Engineer: The target is a phage head closure protein from Clostridium perfringens, and the site is a face of strands with adjoining loops. The binder is a helical minibinder of 84 residues.

Target sequence: MMVNVGELKDKIEIYSIENVTDENTGIDTEKEVLKFTLRAKHQPMNGKEFYQNSSDNIEIFSKFLCRKRDISEKDIVVYNGKKFNIEFIEPIGMDFIKLHATYREV

Starting binder: SEYEKRKRRRIKRYLKRFLRKMKKAKSKEEFRFFENIFLNFLELAYLATKYSPEGRKFLRLYLKFLKKYKKAFAEAKAKFGLSN

In silico complex, binder last:
Amino acid sequence: MMVNVGELKDKIEIYSIENVTDENTGIDTEKEVLKFTLRAKHQPMNGKEFYQNSSDNIEIFSKFLCRKRDISEKDIVVYNGKKFNIEFIEPIGMDFIKLHATYREV
Amino acid sequence: SEYEKRKRRRIKRYLKRFLRKMKKAKSKEEFRFFENIFLNFLELAYLATKYSPEGRKFLRLYLKFLKKYKKAFAEAKAKFGLSN
Repeated sequence: MMVNVGELKDKIEIYSIENVTDENTGIDTEKEVLKFTLRAKHQPMNGKEFYQNSSDNIEIFSKFLCRKRDISEKDIVVYNGKKFNIEFIEPIGMDFIKLHATYREV
Repeated sequence: SEYEKRKRRRIKRYLKRFLRKMKKAKSKEEFRFFENIFLNFLELAYLATKYSPEGRKFLRLYLKFLKKYKKAFAEAKAKFGLSN
């Protein structure tokens, strides 16, 4: 499948999540470390009005087409200051991936 | 694997949640909104059939919820006058 790289106009950041356990308390903490800054094609969900009315716990699905990078399903996508969990990384040909992501406002 | 099992359970949880929201929708617009979310998670299950080492288990999940989706859509079509 051919990707039109001219359509990769959005900016996304990919963060890795590192879990650090405090040896004194045993409490786990998460640390976000910037891994990549990429150009991507963002495919948002329609119908935002129901999302905003339904509660903060409704997760919105989005897709990001970008060049293939060493990205894990455990990584976080940040787009326009909003965080997305990666649910699946779909191969698109040999050089591209599509990130299937769920948004959380909180 | 434990990772694949957790992923399957997570996807199943989302499929259940948004199928329920589709069935409880009070309008055509609300149904279409939750349908779109549900279909995205159904697509994840389908993609996992192709790319996961446990693809057969994802196939069973996909087929189960595809059947449930078709029933929910038929009921919504009767209720709201939907077209494909």

What does the site offer?

Analyst: The target's strands carry aromatic Phe61 and Phe88, along with His100, Lys63 and acidic Glu59, Glu87 and Glu90. Its loops add Met45, Tyr51, Ile58 and Glu73. All structures and binding effects here are computed predictions, not measurements.

Engineer: The first trial changes binder Leu44 to Ala, in helix 2. What happens?

Analyst: Predicted binding is reduced. Leucine rests against the target's Phe61, Glu87, Phe88 and His100, whereas the alanine variant cannot be placed reliably. A methyl group is probably too small to fill that space. The starting design remains the reference, meaning the best so far, on which each mutation is made.

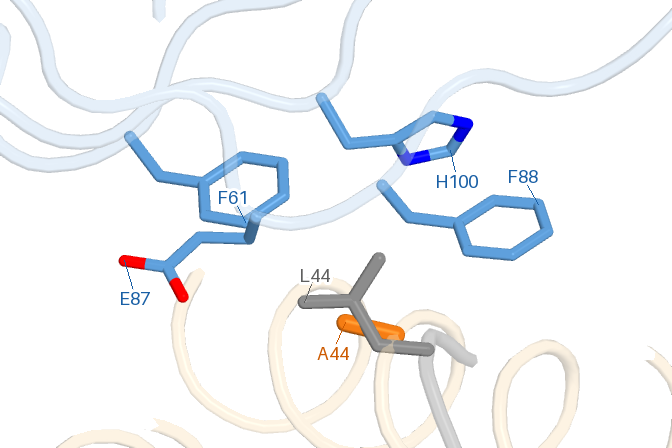
Binder Leu44 to Ala, with the old side chain gray, the new one orange, and target Phe61, Glu87, Phe88 and His100 blue. In every panel, a dashed line is a polar contact in that particular model; the text follows the consensus of the predictions, so the two can differ.

Engineer: What about Phe34 to Thr, in the same helix?

Analyst: Computed binding goes up, and Thr34 enters the reference. Neither the large aromatic side chain nor the small polar one keeps a lasting contact with the target, so the contacts don't explain the gain.

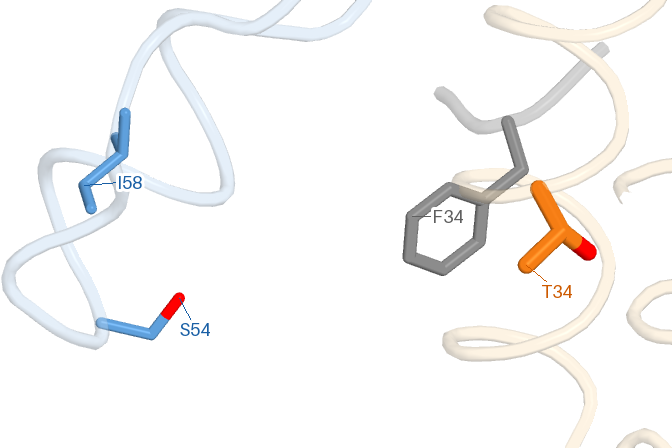
Binder Phe34 to Thr, with target Ser54 and Ile58.

Engineer: And Phe18 to Tyr, in helix 1?

Analyst: Predicted binding is essentially unchanged. Phenylalanine has no consistent partner, and tyrosine only grazes target Ile60, with no hydrogen bond to the target from its added hydroxyl. The reference keeps Phe18.

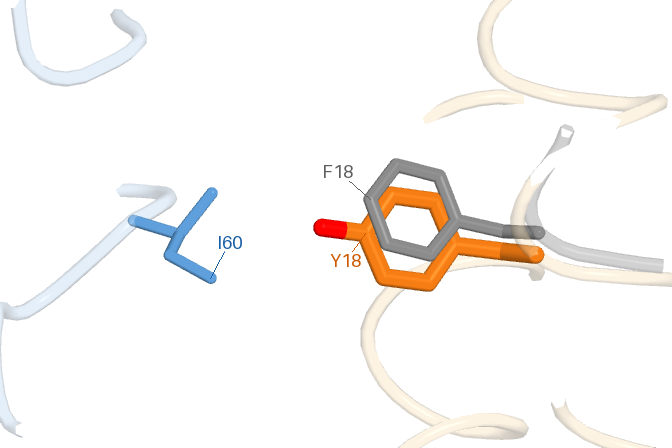
Binder Phe18 to Tyr, with target Ile60.

Engineer: How does Asn40 to Phe, in helix 2, fare?

Analyst: It is inferior by the score and is dropped. Asparagine lies against target Phe61, and the new ring also reaches Met45, His100 and Thr102. Binder Ile37 gains contact with Phe61, but binder Phe41 and Leu44 lose theirs. The bulky ring may disturb how its neighbors fit.

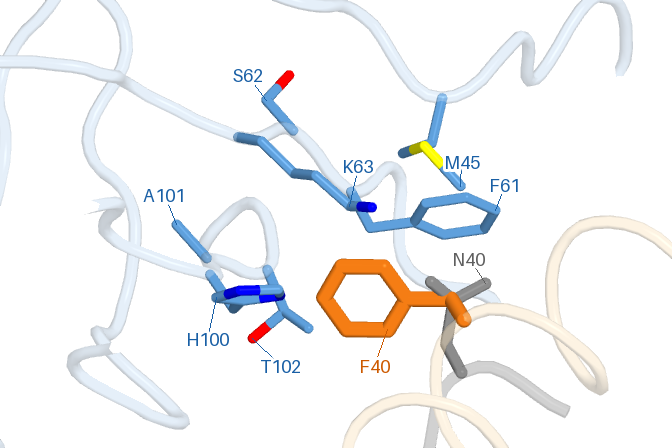
Binder Asn40 to Phe, with target residues including Met45, Phe61, His100 and Thr102.

Engineer: What does Phe33 to Ser do, also in helix 2?

Analyst: Computed binding goes down. Phenylalanine nestles against target Met45 and Tyr51, while serine holds no steady contact. The binder shifts, bringing its Phe18 against target Ile60, which apparently doesn't make up for the lost nonpolar packing. Phe33 stays.

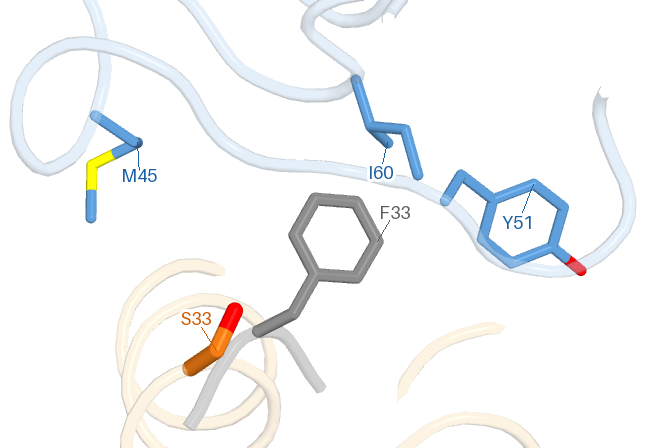
Binder Phe33 to Ser, with target Met45, Tyr51 and Ile60.

Engineer: And Tyr3 to His, near the start of helix 1?

Analyst: That mutation is predicted to be damaging, so Tyr3 stays. Both side chains hydrogen-bond to target Glu73, but in the variant binder Glu4 also sits close to that acid. Repulsion between the negative charges could account for the loss.

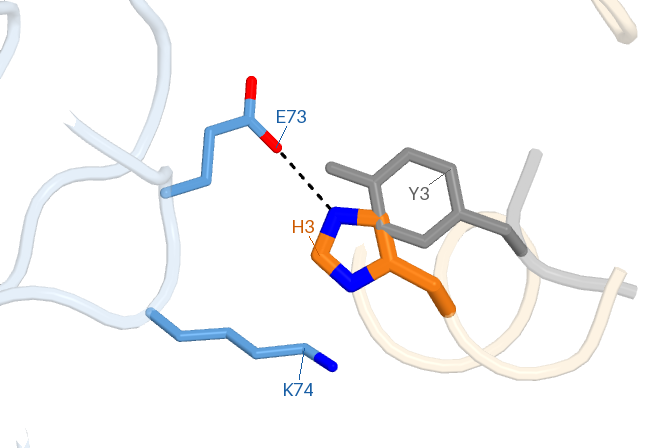
Binder Tyr3 to His, with target Glu73 and Lys74.

Engineer: One turn along, what comes of Lys7 to Phe?

Analyst: Predicted binding is reduced. Lysine forms a salt bridge with target Glu73 and leans on Phe88. Phenylalanine meets target Glu87 and Phe88 but cannot pair with a charge, and binder Tyr3 now touches Glu73 without its hydrogen bond. Those polar links seem worth more than the added packing. The reference keeps Lys7.

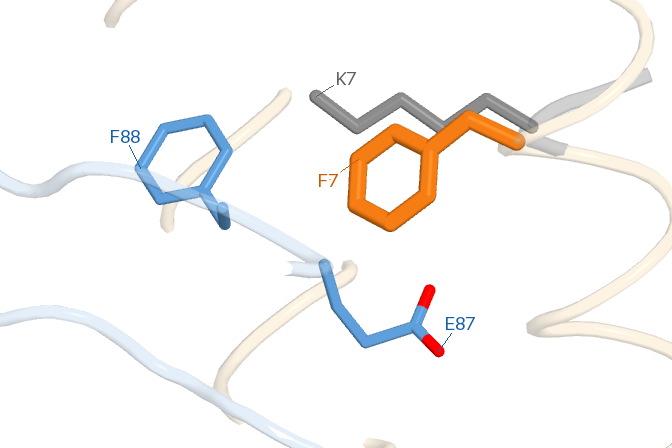
Binder Lys7 to Phe, with the old binder laid onto the new pose beside target Glu87 and Phe88.

Engineer: Back in helix 2, how does Leu44 to Ile compare?

Analyst: It is superior by the score and becomes the reference. In the preceding reference, leucine contacts target Phe61, Glu87 and His100. Isoleucine keeps these and reaches Phe88 too. It is just as large and also nonpolar, but branches nearer the backbone, a shape that likely fits this patch better.

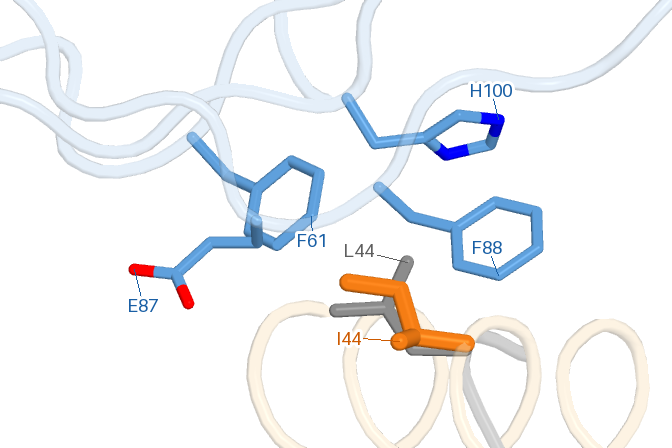
Binder Leu44 to Ile, with target Phe61, Glu87, Phe88 and His100.

Engineer: What about its neighbor, Glu43 to Asn?

Analyst: The mutation is predicted to be tolerated, with no real gain, so Glu43 stays. Glutamate forms a salt bridge with target Lys63 but also lies near negative Glu90. Neutral asparagine merely brushes target His100. Losing an attraction and a repulsion together may roughly cancel out.

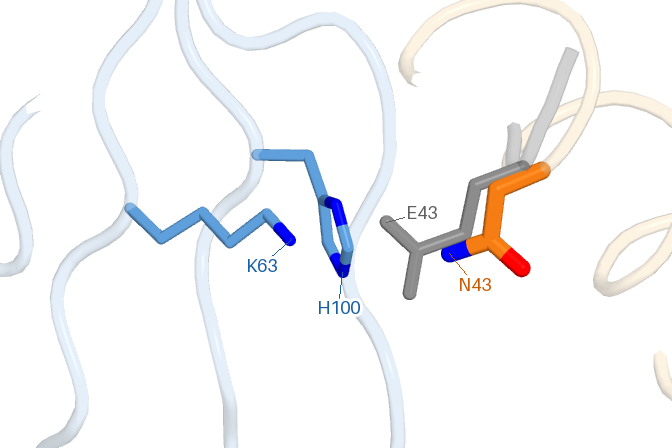
Binder Glu43 to Asn, with target Lys63 and His100.

Engineer: And Asn36 to Ser, on the same helix?

Analyst: Computed binding stays about level. Asparagine hydrogen-bonds to the backbone of target Asn46, while the smaller serine sits against Met45 instead. This looks like an even trade, and the reference retains Asn36.

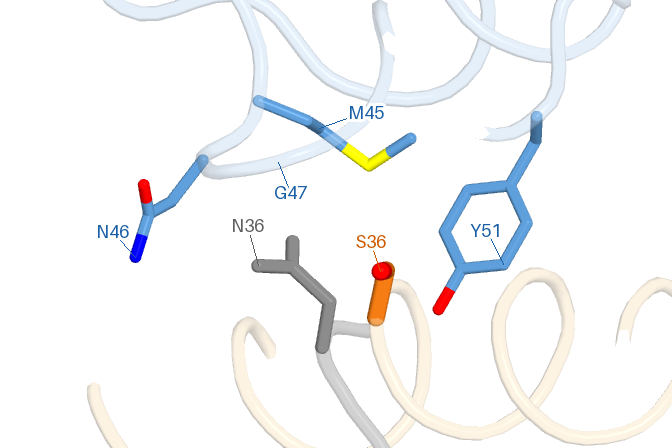
Binder Asn36 to Ser, with target Met45, Asn46, Gly47 and Tyr51.

Engineer: What happens with binder Ile44 to Gln?

Analyst: Predicted binding is sharply reduced. Isoleucine's packing against target Phe61, Glu87, Phe88 and His100 gives way to an uncertain binding position. A polar amide is probably costly to bury beside those rings. Ile44 stays.

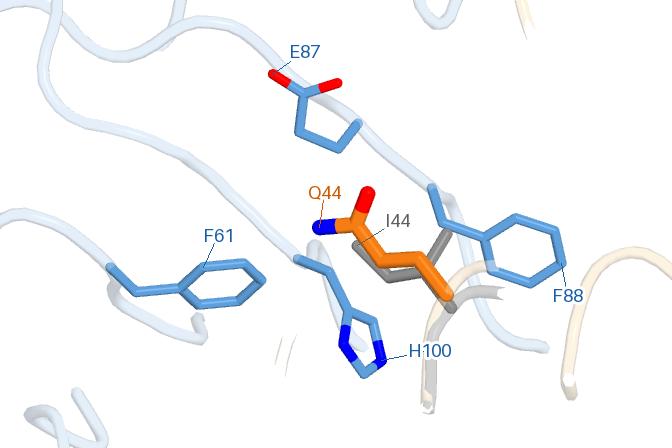
Binder Ile44 to Gln, laid onto the reference pose, with target Phe61, Glu87, Phe88 and His100.

Engineer: How does the trial of Tyr14 to Arg, in helix 1, turn out?

Analyst: It is predicted to be advantageous, and Arg14 is carried forward. Tyrosine hardly reaches target Glu87, whereas arginine lies along Glu59 and forms salt bridges with both acids. Binder Lys7 also regains contact with target Phe88. A long, positive side chain appears well matched to this acidic stretch.

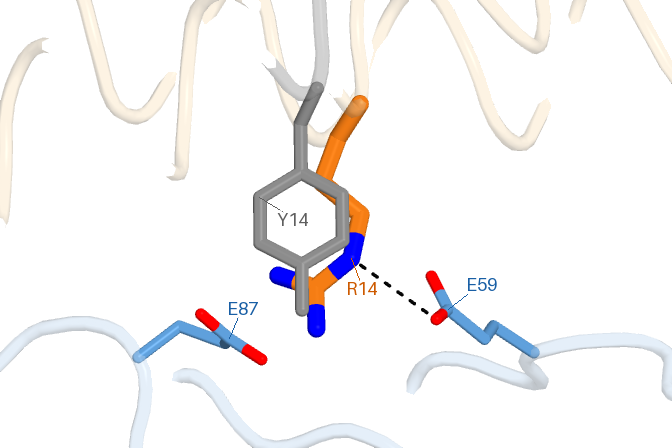
Binder Tyr14 to Arg, with target Glu59 and Glu87.

Engineer: And Glu75 to Lys, in helix 3?

Analyst: Predicted binding is about the same. Neither residue steadily engages the target, so the charge reversal is presumably too distant to matter. The reference keeps Glu75.

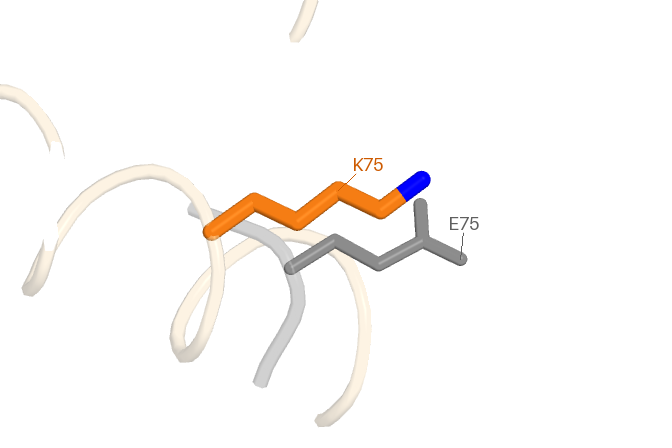
Binder Glu75 to Lys, with no target residue close enough to draw.

Engineer: What does binder Asn40 to Phe do in the current reference?

Analyst: Computed binding goes down, and Asn40 stays. The ring adds target Met45 to the existing Phe61 contact, but the binder moves. Its Tyr3 loses the hydrogen bond to target Glu73, and its Lys7 loses both the Glu73 salt bridge and the Phe88 contact. New links, including a salt bridge from binder Arg6 to target Glu30, apparently don't compensate. Again, bulk here seems to unsettle contacts elsewhere.

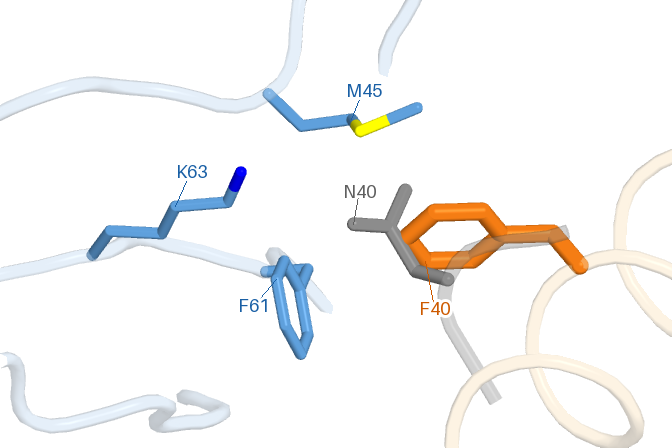
Binder Asn40 to Phe, with target Met45, Phe61 and Lys63.

Engineer: And binder Phe18 to Tyr in the current reference?

Analyst: Predicted binding is improved, so Tyr18 joins the reference. Phenylalanine only skims target Glu59. Tyrosine rests on target Ile58 and hydrogen-bonds to both the backbone and side chain of Glu59. Binder Arg10 gains a salt bridge to Glu59 too, although binder Arg14 and Arg17 now lie near positive target Arg104. This mutation made little difference earlier, so the intervening changes, Ile44 and Arg14, may position the hydroxyl where it finds partners.

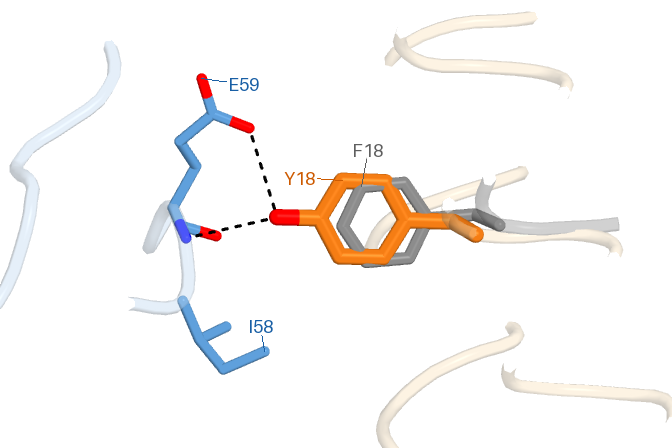
Binder Phe18 to Tyr, with target Ile58 and Glu59.

Engineer: What about binder Ile44 to Asn?

Analyst: It is far inferior by the score and is not kept. Isoleucine fits against target Phe61, Glu87, Phe88 and His100, but with asparagine no dependable arrangement emerges. The side chains are broadly similar in size, which suggests that polarity is the problem, as with glutamine.

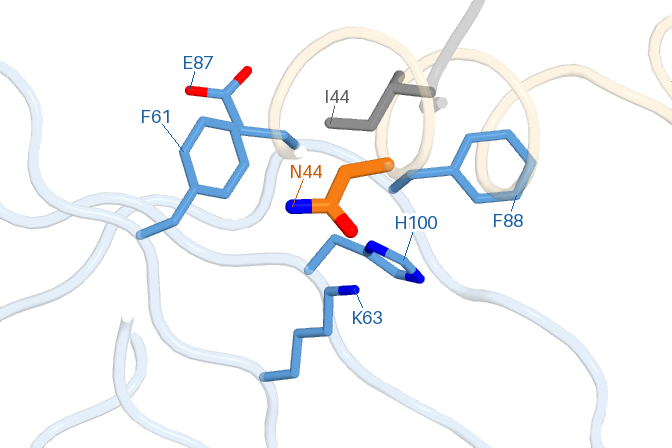
Binder Ile44 to Asn, laid onto the reference pose, with target Phe61, Lys63, Glu87, Phe88 and His100.

Engineer: Which design ranks highest overall?

Analyst: The one combining Phe34 to Thr, Leu44 to Ile, Tyr14 to Arg and Phe18 to Tyr. Its predicted binding is greatly improved over the start, and its interface is modelled with confidence.

Final binder: SEYEKRKRRRIKRRLKRYLRKMKKAKSKEEFRFTENIFLNFLEIAYLATKYSPEGRKFLRLYLKFLKKYKKAFAEAKAKFGLSN

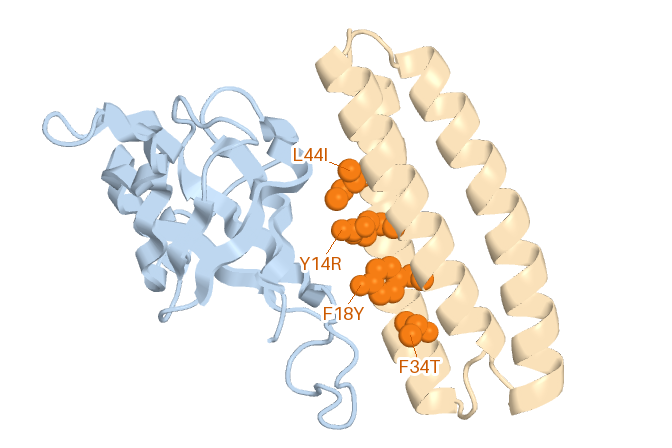
The final complex, with the target pale blue, the binder pale orange, and side chains that differ from the start as orange spheres.

Engineer: So what does this target want from a binder?

Analyst: The predictions favor nonpolar packing from helix 2 and polar pairing from helix 1. Binder position 44 calls for a sizeable hydrophobic side chain against target Phe61 and Phe88, with isoleucine ahead of leucine. Binder Phe33 covers target Met45 and Tyr51. The binder's Ile37, Phe41, Leu47 and Tyr51 extend that face, though no trial tests them.

On helix 1, the predictions favor Tyr3 and positive Lys7 facing target Glu73, and arginine at 14 by the acidic strands. In that setting, tyrosine at 18 adds hydrogen bonds to target Glu59. Threonine is preferred at binder position 34 for unclear reasons, while positions 36, 43 and 75 tolerate the mutations tried.

To preserve predicted binding, avoid a tiny or especially a polar side chain at binder position 44, a bulky ring at 40, histidine at 3, and losing the ring at 33 or the positive charge at 7.